The binder, a nanobody, covered a patch of helix and loop on probable GH family 25 lysozyme 4 from Dictyostelium discoideum. This surface carried little charge, mixing a few hydrophobic side chains with serines and glycines that left backbone open to hydrogen bonding. All structures and binding effects described here came from computation rather than measurement.

Target sequence: FSGVDISQGSSVGDFQCMLNQGFEFAIIRGYMETGQVDPEVVNSIACAREAGVEYVDTYLFPCFNCGNPQDQGPALVNYLSGYNANYGMVWLDIESSDWSGDQSANVAFFEGLISGLQSVGAHIGVYTSASQWIPIMGGYTGGSEFPLWYANWDGVQSFDDFSAFGGWSTPAIKQYNDGGSNCGVGYDFNWYPN

Starting binder: QWQLVESGGGLVQAGGSLRLSCTASGFPVSKNYMAWYRQTAGNEREWVAFIDPNGKTYYAKSVKGRFTISRDNAKNTVYLQMNSLKPEDTAVYYCATYTEDTGDDYAPEYWGQGTPVTVSS

A model of the two together, with the target as the first chain:
Amino acid sequence: FSGVDISQGSSVGDFQCMLNQGFEFAIIRGYMETGQVDPEVVNSIACAREAGVEYVDTYLFPCFNCGNPQDQGPALVNYLSGYNANYGMVWLDIESSDWSGDQSANVAFFEGLISGLQSVGAHIGVYTSASQWIPIMGGYTGGSEFPLWYANWDGVQSFDDFSAFGGWSTPAIKQYNDGGSNCGVGYDFNWYPN
Amino acid sequence: QWQLVESGGGLVQAGGSLRLSCTASGFPVSKNYMAWYRQTAGNEREWVAFIDPNGKTYYAKSVKGRFTISRDNAKNTVYLQMNSLKPEDTAVYYCATYTEDTGDDYAPEYWGQGTPVTVSS
């Protein structure tokens, strides 16, 4: 199965174009690293569903510098619930240089994000890569109870490249490329086995 | 049991090159994530590069294109080739590996003693 992830507001026509390219699922940004719910998320989810995308998830890009890890998940989930948005998983996007050099402090922040999402009943996954996770979290394995959406931009639709990290021995989704642009918005390329 | 020993540090002029070595004992470098970190005075250790069990290499933004991590599995040794050195690369360089562990620290569990690198202008 192939799918997209998107950080821009997207229309029904954009998602129809993506379906015509053979993409079958979408993961839409719901929370921005600025500490705010993405104002486009409700409309983009609705447009994906109207276009006929069967599997629609959202992702949360944490605001590490905001210092409120327990609040960010509820902010997103309660916003989506208020509009009756129809989505599946919330993926925590663990990346960027904004995290501290103190891995124990980073783990505490991550566990706060998880606690917040659990408090509102979210189905949680983790988006990351070895090159992001290891400098941020070190040897921590507590994320491994959640499905892994990992990034490796080798252009190959396979898990054969996967090296275990963070307690994950098997990934759920691979982000295998970036730079999709032929449907009116930028998107990245994702895959998981049938 | 597990030990890491760095060597190859020294004094070098800006624009120059150094190659650091890290010899492991007690475990195979080929089956572990092997990393280089560095530490400047008064600061936390910062990640520089690592190599995964499949041999894929990863770099911090500040060194990408200038530094190359590699390994020689027969010698159980990891290398850091540092080119186009700048004064801001002055630091103590540490070889590290980590095990998956439920401890409180989460930093790499095994570290070498460090090898100092000084880049003069």

Residues are numbered sequentially along each chain, not by an antibody scheme. At the start, binder Y33, W47, F50 and Y58 gathered around the target's helical stretch from A130 to P135, while CDR3, the third binding loop, ran along target G138 to T141. Each candidate was built from the best design so far, the incumbent, and compared with it.

## Candidate 1: E100→F

With E100→F in CDR3, recognition of the target was predicted to improve. The glutamate had rested on target T141 and hydrogen-bonded to the G167 backbone, whereas the phenylalanine lay against target I134, G139, F165 and G166. A ring probably suited this nonpolar spot better than a carboxylate, which is costly to remove from water. The pose also shifted, and binder Y37 gained a hydrogen bond to target Q103. This became the incumbent.

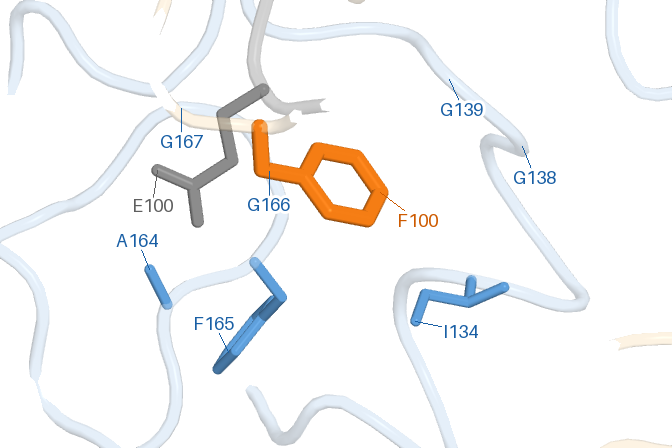
E100→F near target I134, F165 and G166, with the old binder laid onto the new pose, the old side chain gray, the new one orange and target residues blue. Here and below, any dashes link polar atoms that lie close in one sampled model; the text follows the consensus of the predictions, so the two can differ.

## Candidate 2: K56→T

The edit was K56→T in CDR2, and the predicted outcome was essentially no change. The lysine had only grazed target N152, so little was apparently lost when threonine found no lasting partner. K56 stayed.

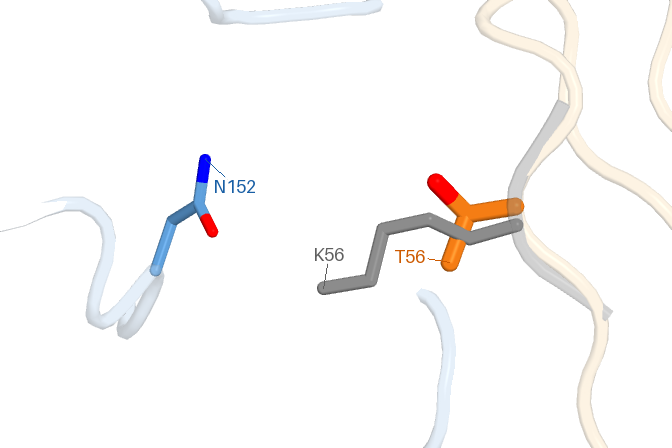
K56→T beside target N152.

## Candidate 3: P28→T, T102→D, D105→K

The model estimated that P28→T, T102→D and D105→K together left binding about the same. Binder positions 28 and 102 had no stable contact before or after. In CDR3, D105 had used only its backbone to hold target T141 and G142. The lysine kept the T141 bonds, leaned on target Y140 and formed a salt bridge with target E111. Contacts lost by binder F50 and Y106 may have offset this, and none of the edits was kept.

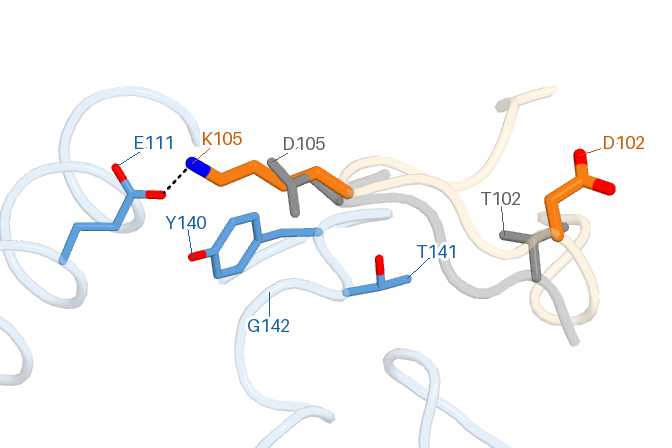
D105→K and T102→D, with target E111, Y140 and T141.

## Candidate 4: D105→Y

For D105→Y, the model expected binding to hold. Tyrosine preserved the backbone bonds to target T141, lay against Y140 and G142, and hydrogen-bonded to E111 and Y140. Meanwhile, binder F50 lost touch with target I134. New contacts need not bring a net gain, partly because exposed polar groups already bond to water. The incumbent stood.

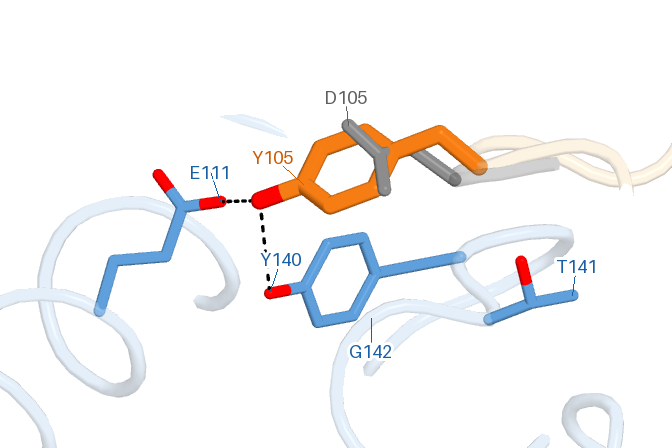
D105→Y with target E111, Y140 and G142.

## Candidate 5: A107→Y

When A107→Y was made in CDR3, modelled recognition deteriorated. The alanine had shared a backbone hydrogen bond with target G139. Tyrosine instead pressed against target V107 and Y140, and binder D104 and D105 lost their backbone bonds to target T141. The bulky ring seemed to pry the two loops apart, so the alanine stayed.

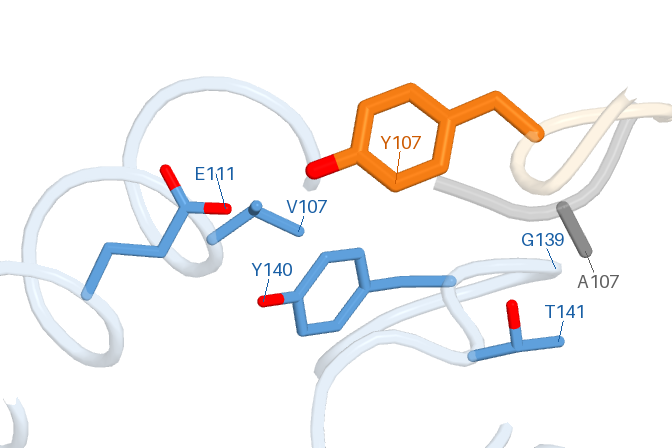
A107→Y near target V107, G139 and Y140, with the old binder laid onto the new pose.

## Candidate 6: Y33→H, N54→K, Y106→S

The binder received Y33→H, N54→K and Y106→S, and the computed outcome was a steep decline. Y33, in CDR1, had covered target A130, I134 and F165 and bonded to the S163 backbone. Binder Y106 had lain on target G139 and Y140, while N54 had only skimmed the surface. The candidate could not be placed reliably, so its contacts were unknown. Losing both tyrosines plausibly removed much packing, but no single edit could be blamed. All were dropped.

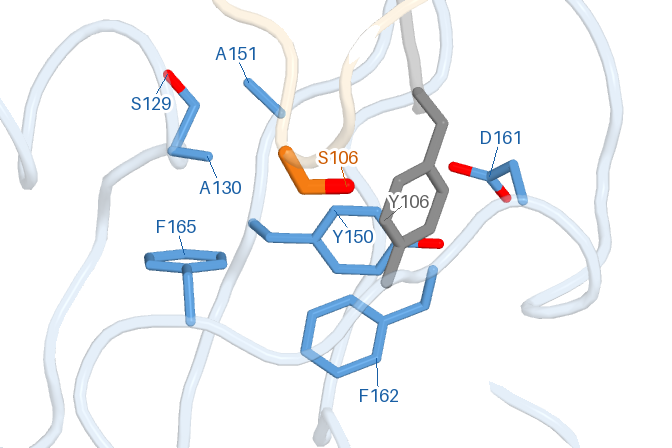
Y106→S with target A130, Y150 and F165, the old binder laid onto the new pose.

## Candidate 7: Y33→W, Y98→M, Y106→V

By the model's estimate, Y33→W, Y98→M and Y106→V diminished binding. W33 and V106 largely reproduced the tyrosines' contacts, and M98 touched target I134 and G138 in place of G138 and G139. Elsewhere, binder Y37, Y58 and F100 lost contact with target Q103, S131 and G139, respectively. The new shapes may have unsettled their neighbours, and the edits were discarded.

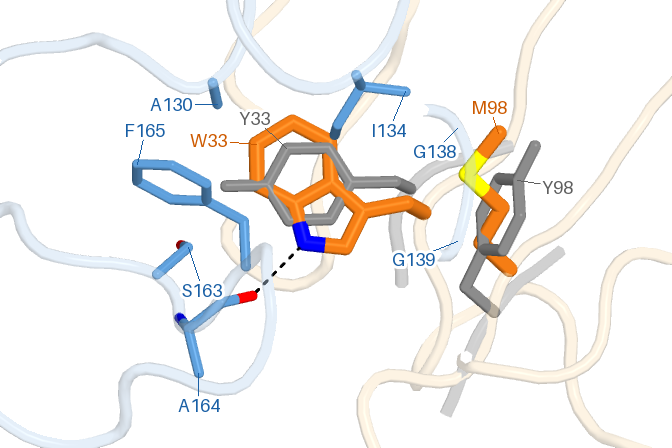
Y33→W and Y98→M with target A130, I134, G138 and F165.

## Candidate 8: N54→H

Binding was expected to hold with N54→H in CDR2. The asparagine had brushed target D161 and S163, and histidine rested on the first and hydrogen-bonded to the second. Binder F50, however, slipped off target I134, perhaps cancelling any benefit. N54 remained.

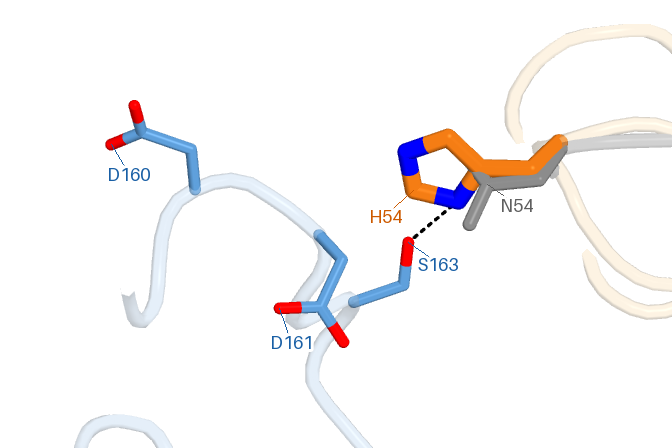
N54→H beside target D160, D161 and S163.

## Candidate 9: Y98→L

With Y98→L in CDR3, recognition was predicted to deteriorate. The tyrosine had lain over target G138 and G139, and the leucine variant gave no trustworthy pose. Glycines expose flat stretches of backbone, which a ring probably covered better than a shorter, branched side chain could. Y98 was retained.

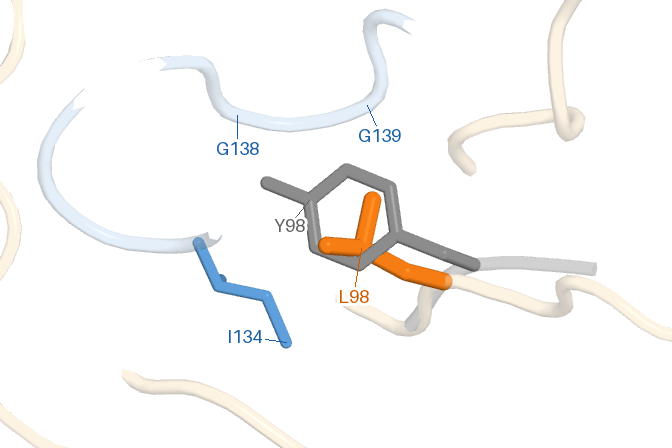
Y98→L with target I134, G138 and G139.

## Candidate 10: D105→K

D105→K was made alone, and the predicted outcome was an improvement. Where aspartate had offered only backbone bonds, lysine kept those to target T141, lay along Y140 and paired with E111. Replacing a negative charge with a positive one near a glutamate was a likely benefit. Yet candidate 3 had made the same contacts without a gain, a difference the contacts did not explain. This design became the incumbent.

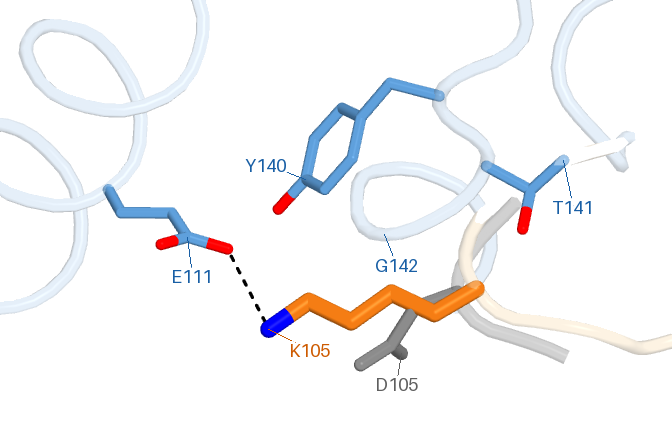
D105→K with target E111, Y140 and T141.

## Candidate 11: D101→E

The model estimated that D101→E in CDR3 made little difference to binding. The aspartate had no lasting contact, and the longer glutamate, carrying the same charge, only just reached target T141. The edit was not kept.

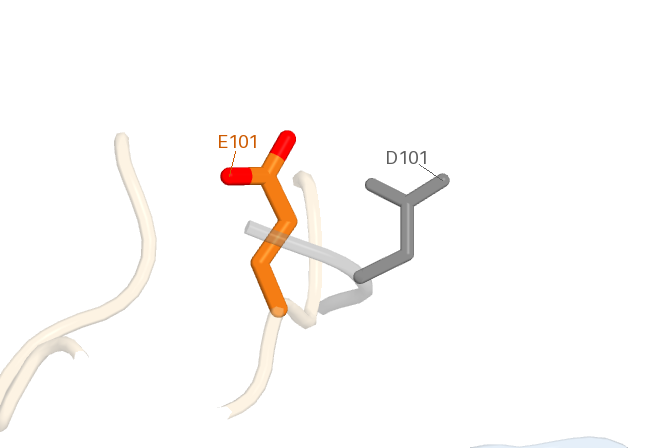
D101→E, with no target residue close enough to draw.

## Candidate 12: N32→G, D101→E, T102→D, P108→E

For N32→G, D101→E, T102→D and P108→E, the model expected binding to rise slightly. None of these binder positions held the target steadily before or after, so direct contacts did not explain the result. The effect may have come through loop shape, as binder Y33 gained a hydrogen bond to the target A164 backbone. All four edits were carried forward.

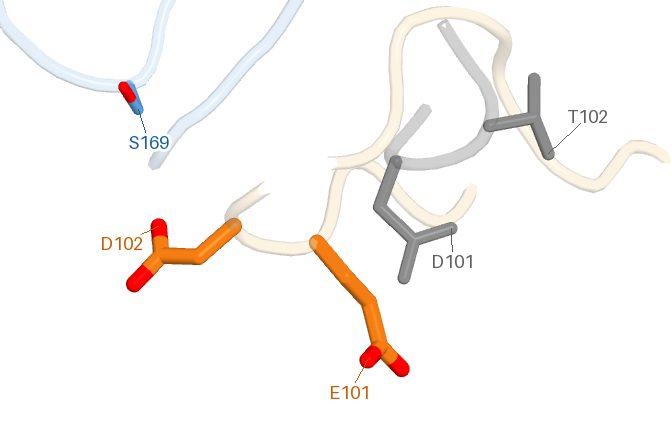
T102→D and D101→E near target S169, with the old binder laid onto the new pose.

## Candidate 13: G32→N, Y58→E, F100→E, E109→Q

Once G32→N, Y58→E, F100→E and E109→Q were made, modelled recognition deteriorated sharply. No dependable pose emerged. Binder G32 and E109 had made little or no contact, but Y58 had rested on target S131, and F100 had filled the spot by target I134 and F165. Turning those rings into carboxylates was the likeliest cause, consistent with candidate 1, though the edits were not separated. The incumbent stood.

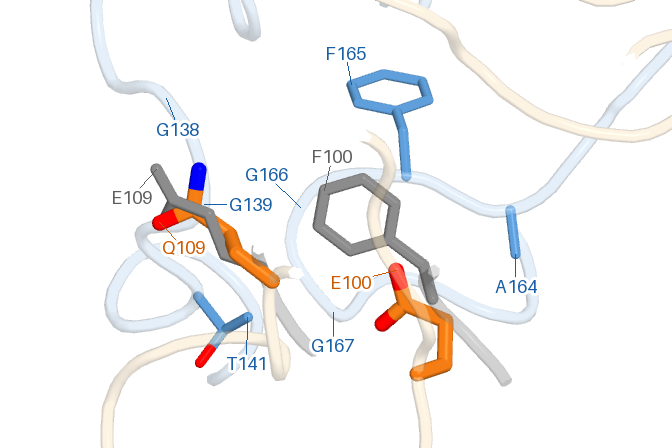
F100→E and E109→Q with target G139, T141 and F165.

## Candidate 14: P28→T

The edit was P28→T in CDR1, and the computed outcome was no real change. Neither residue engaged the target, and the other contacts stayed as they were. The proline remained.

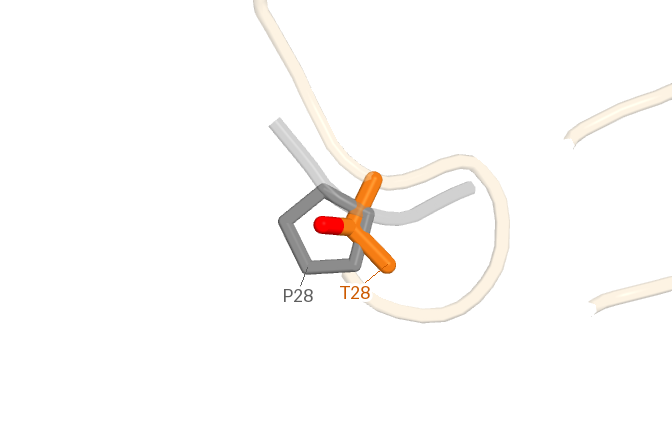
P28→T, with no target residue near enough to show.

## Candidate 15: F50→Y, D52→H, K105→H, A107→Q

The model estimated that F50→Y, D52→H, K105→H and A107→Q greatly diminished binding. Binder F50 had covered target A130, S131, I134 and P135, and A107 had sat against target G139. Binder D52 had grazed target S163, while K105 showed only a backbone bond to target T141 in this incumbent. The new pose was too uncertain to read. Extra bulk and polarity at positions 50 and 107 were reasonable suspects, and the whole set was dropped.

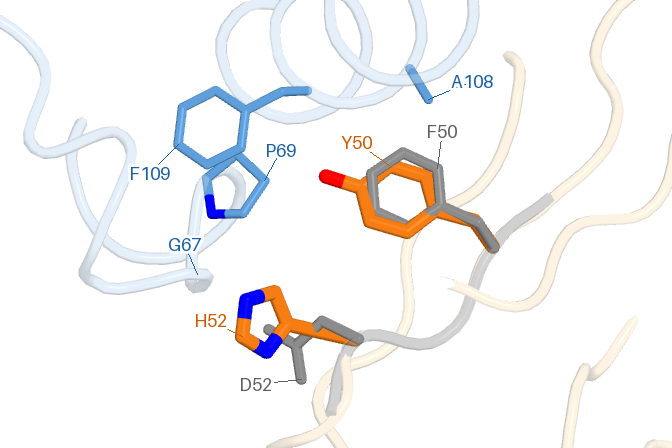
F50→Y and D52→H with target G67, P69, A108 and F109, the old binder laid onto the new pose.

## Candidate 16: P28→T, N54→G, Y58→N

For P28→T, N54→G and Y58→N, binding was expected to rise greatly. In CDR2, N58 replaced the tyrosine's packing against target S131 with a hydrogen bond to its backbone, and binder K56 settled against the same serine. G54 gave up a hydrogen bond to target S163, but glycine's flexibility may have relaxed the loop. Position 28 still made no contact, and its edit had been neutral alone, which pointed to the CDR2 edits without distinguishing between them. All three were kept.

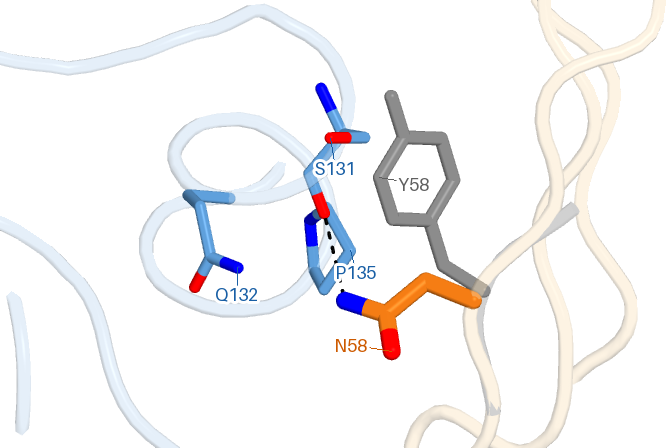
Y58→N near target S131, Q132 and P135, with the old binder laid onto the new pose.

## What the target wanted

Candidate 16 was the best design overall, predicted to bind far better than the start. It carried P28→T, N32→G, N54→G, Y58→N, E100→F, D101→E, T102→D, D105→K and P108→E.

Final binder: QWQLVESGGGLVQAGGSLRLSCTASGFTVSKGYMAWYRQTAGNEREWVAFIDPGGKTNYAKSVKGRFTISRDNAKNTVYLQMNSLKPEDTAVYYCATYTFEDGDKYAEEYWGQGTPVTVSS

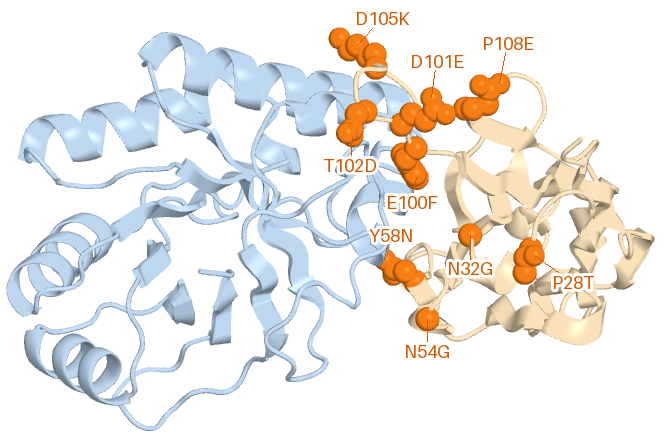
The whole final complex, with the target pale blue, the binder pale orange and side chains that differ from the start as orange spheres.

The predictions favored an aromatic core, with binder Y33, F50, Y98 and F100 surrounding target I134 and W47 resting on target P135. Single edits supported the rings at 98 and 100 most directly. Beside this core, they favored a CDR3 backbone bonded to target G139 and T141, with a small residue at binder position 107 and a lysine at 105 within reach of target E111. In CDR2, they favored G54 and N58 as a pair, with N58 and K56 hydrogen-bonding to target S131.

They argued against an acid at binder position 100, leucine at 98 and bulk at 107, and against both combinations that replaced Y33 and Y106. Lone edits at binder positions with little or no contact, such as 28 and 101, left predicted binding about where it was.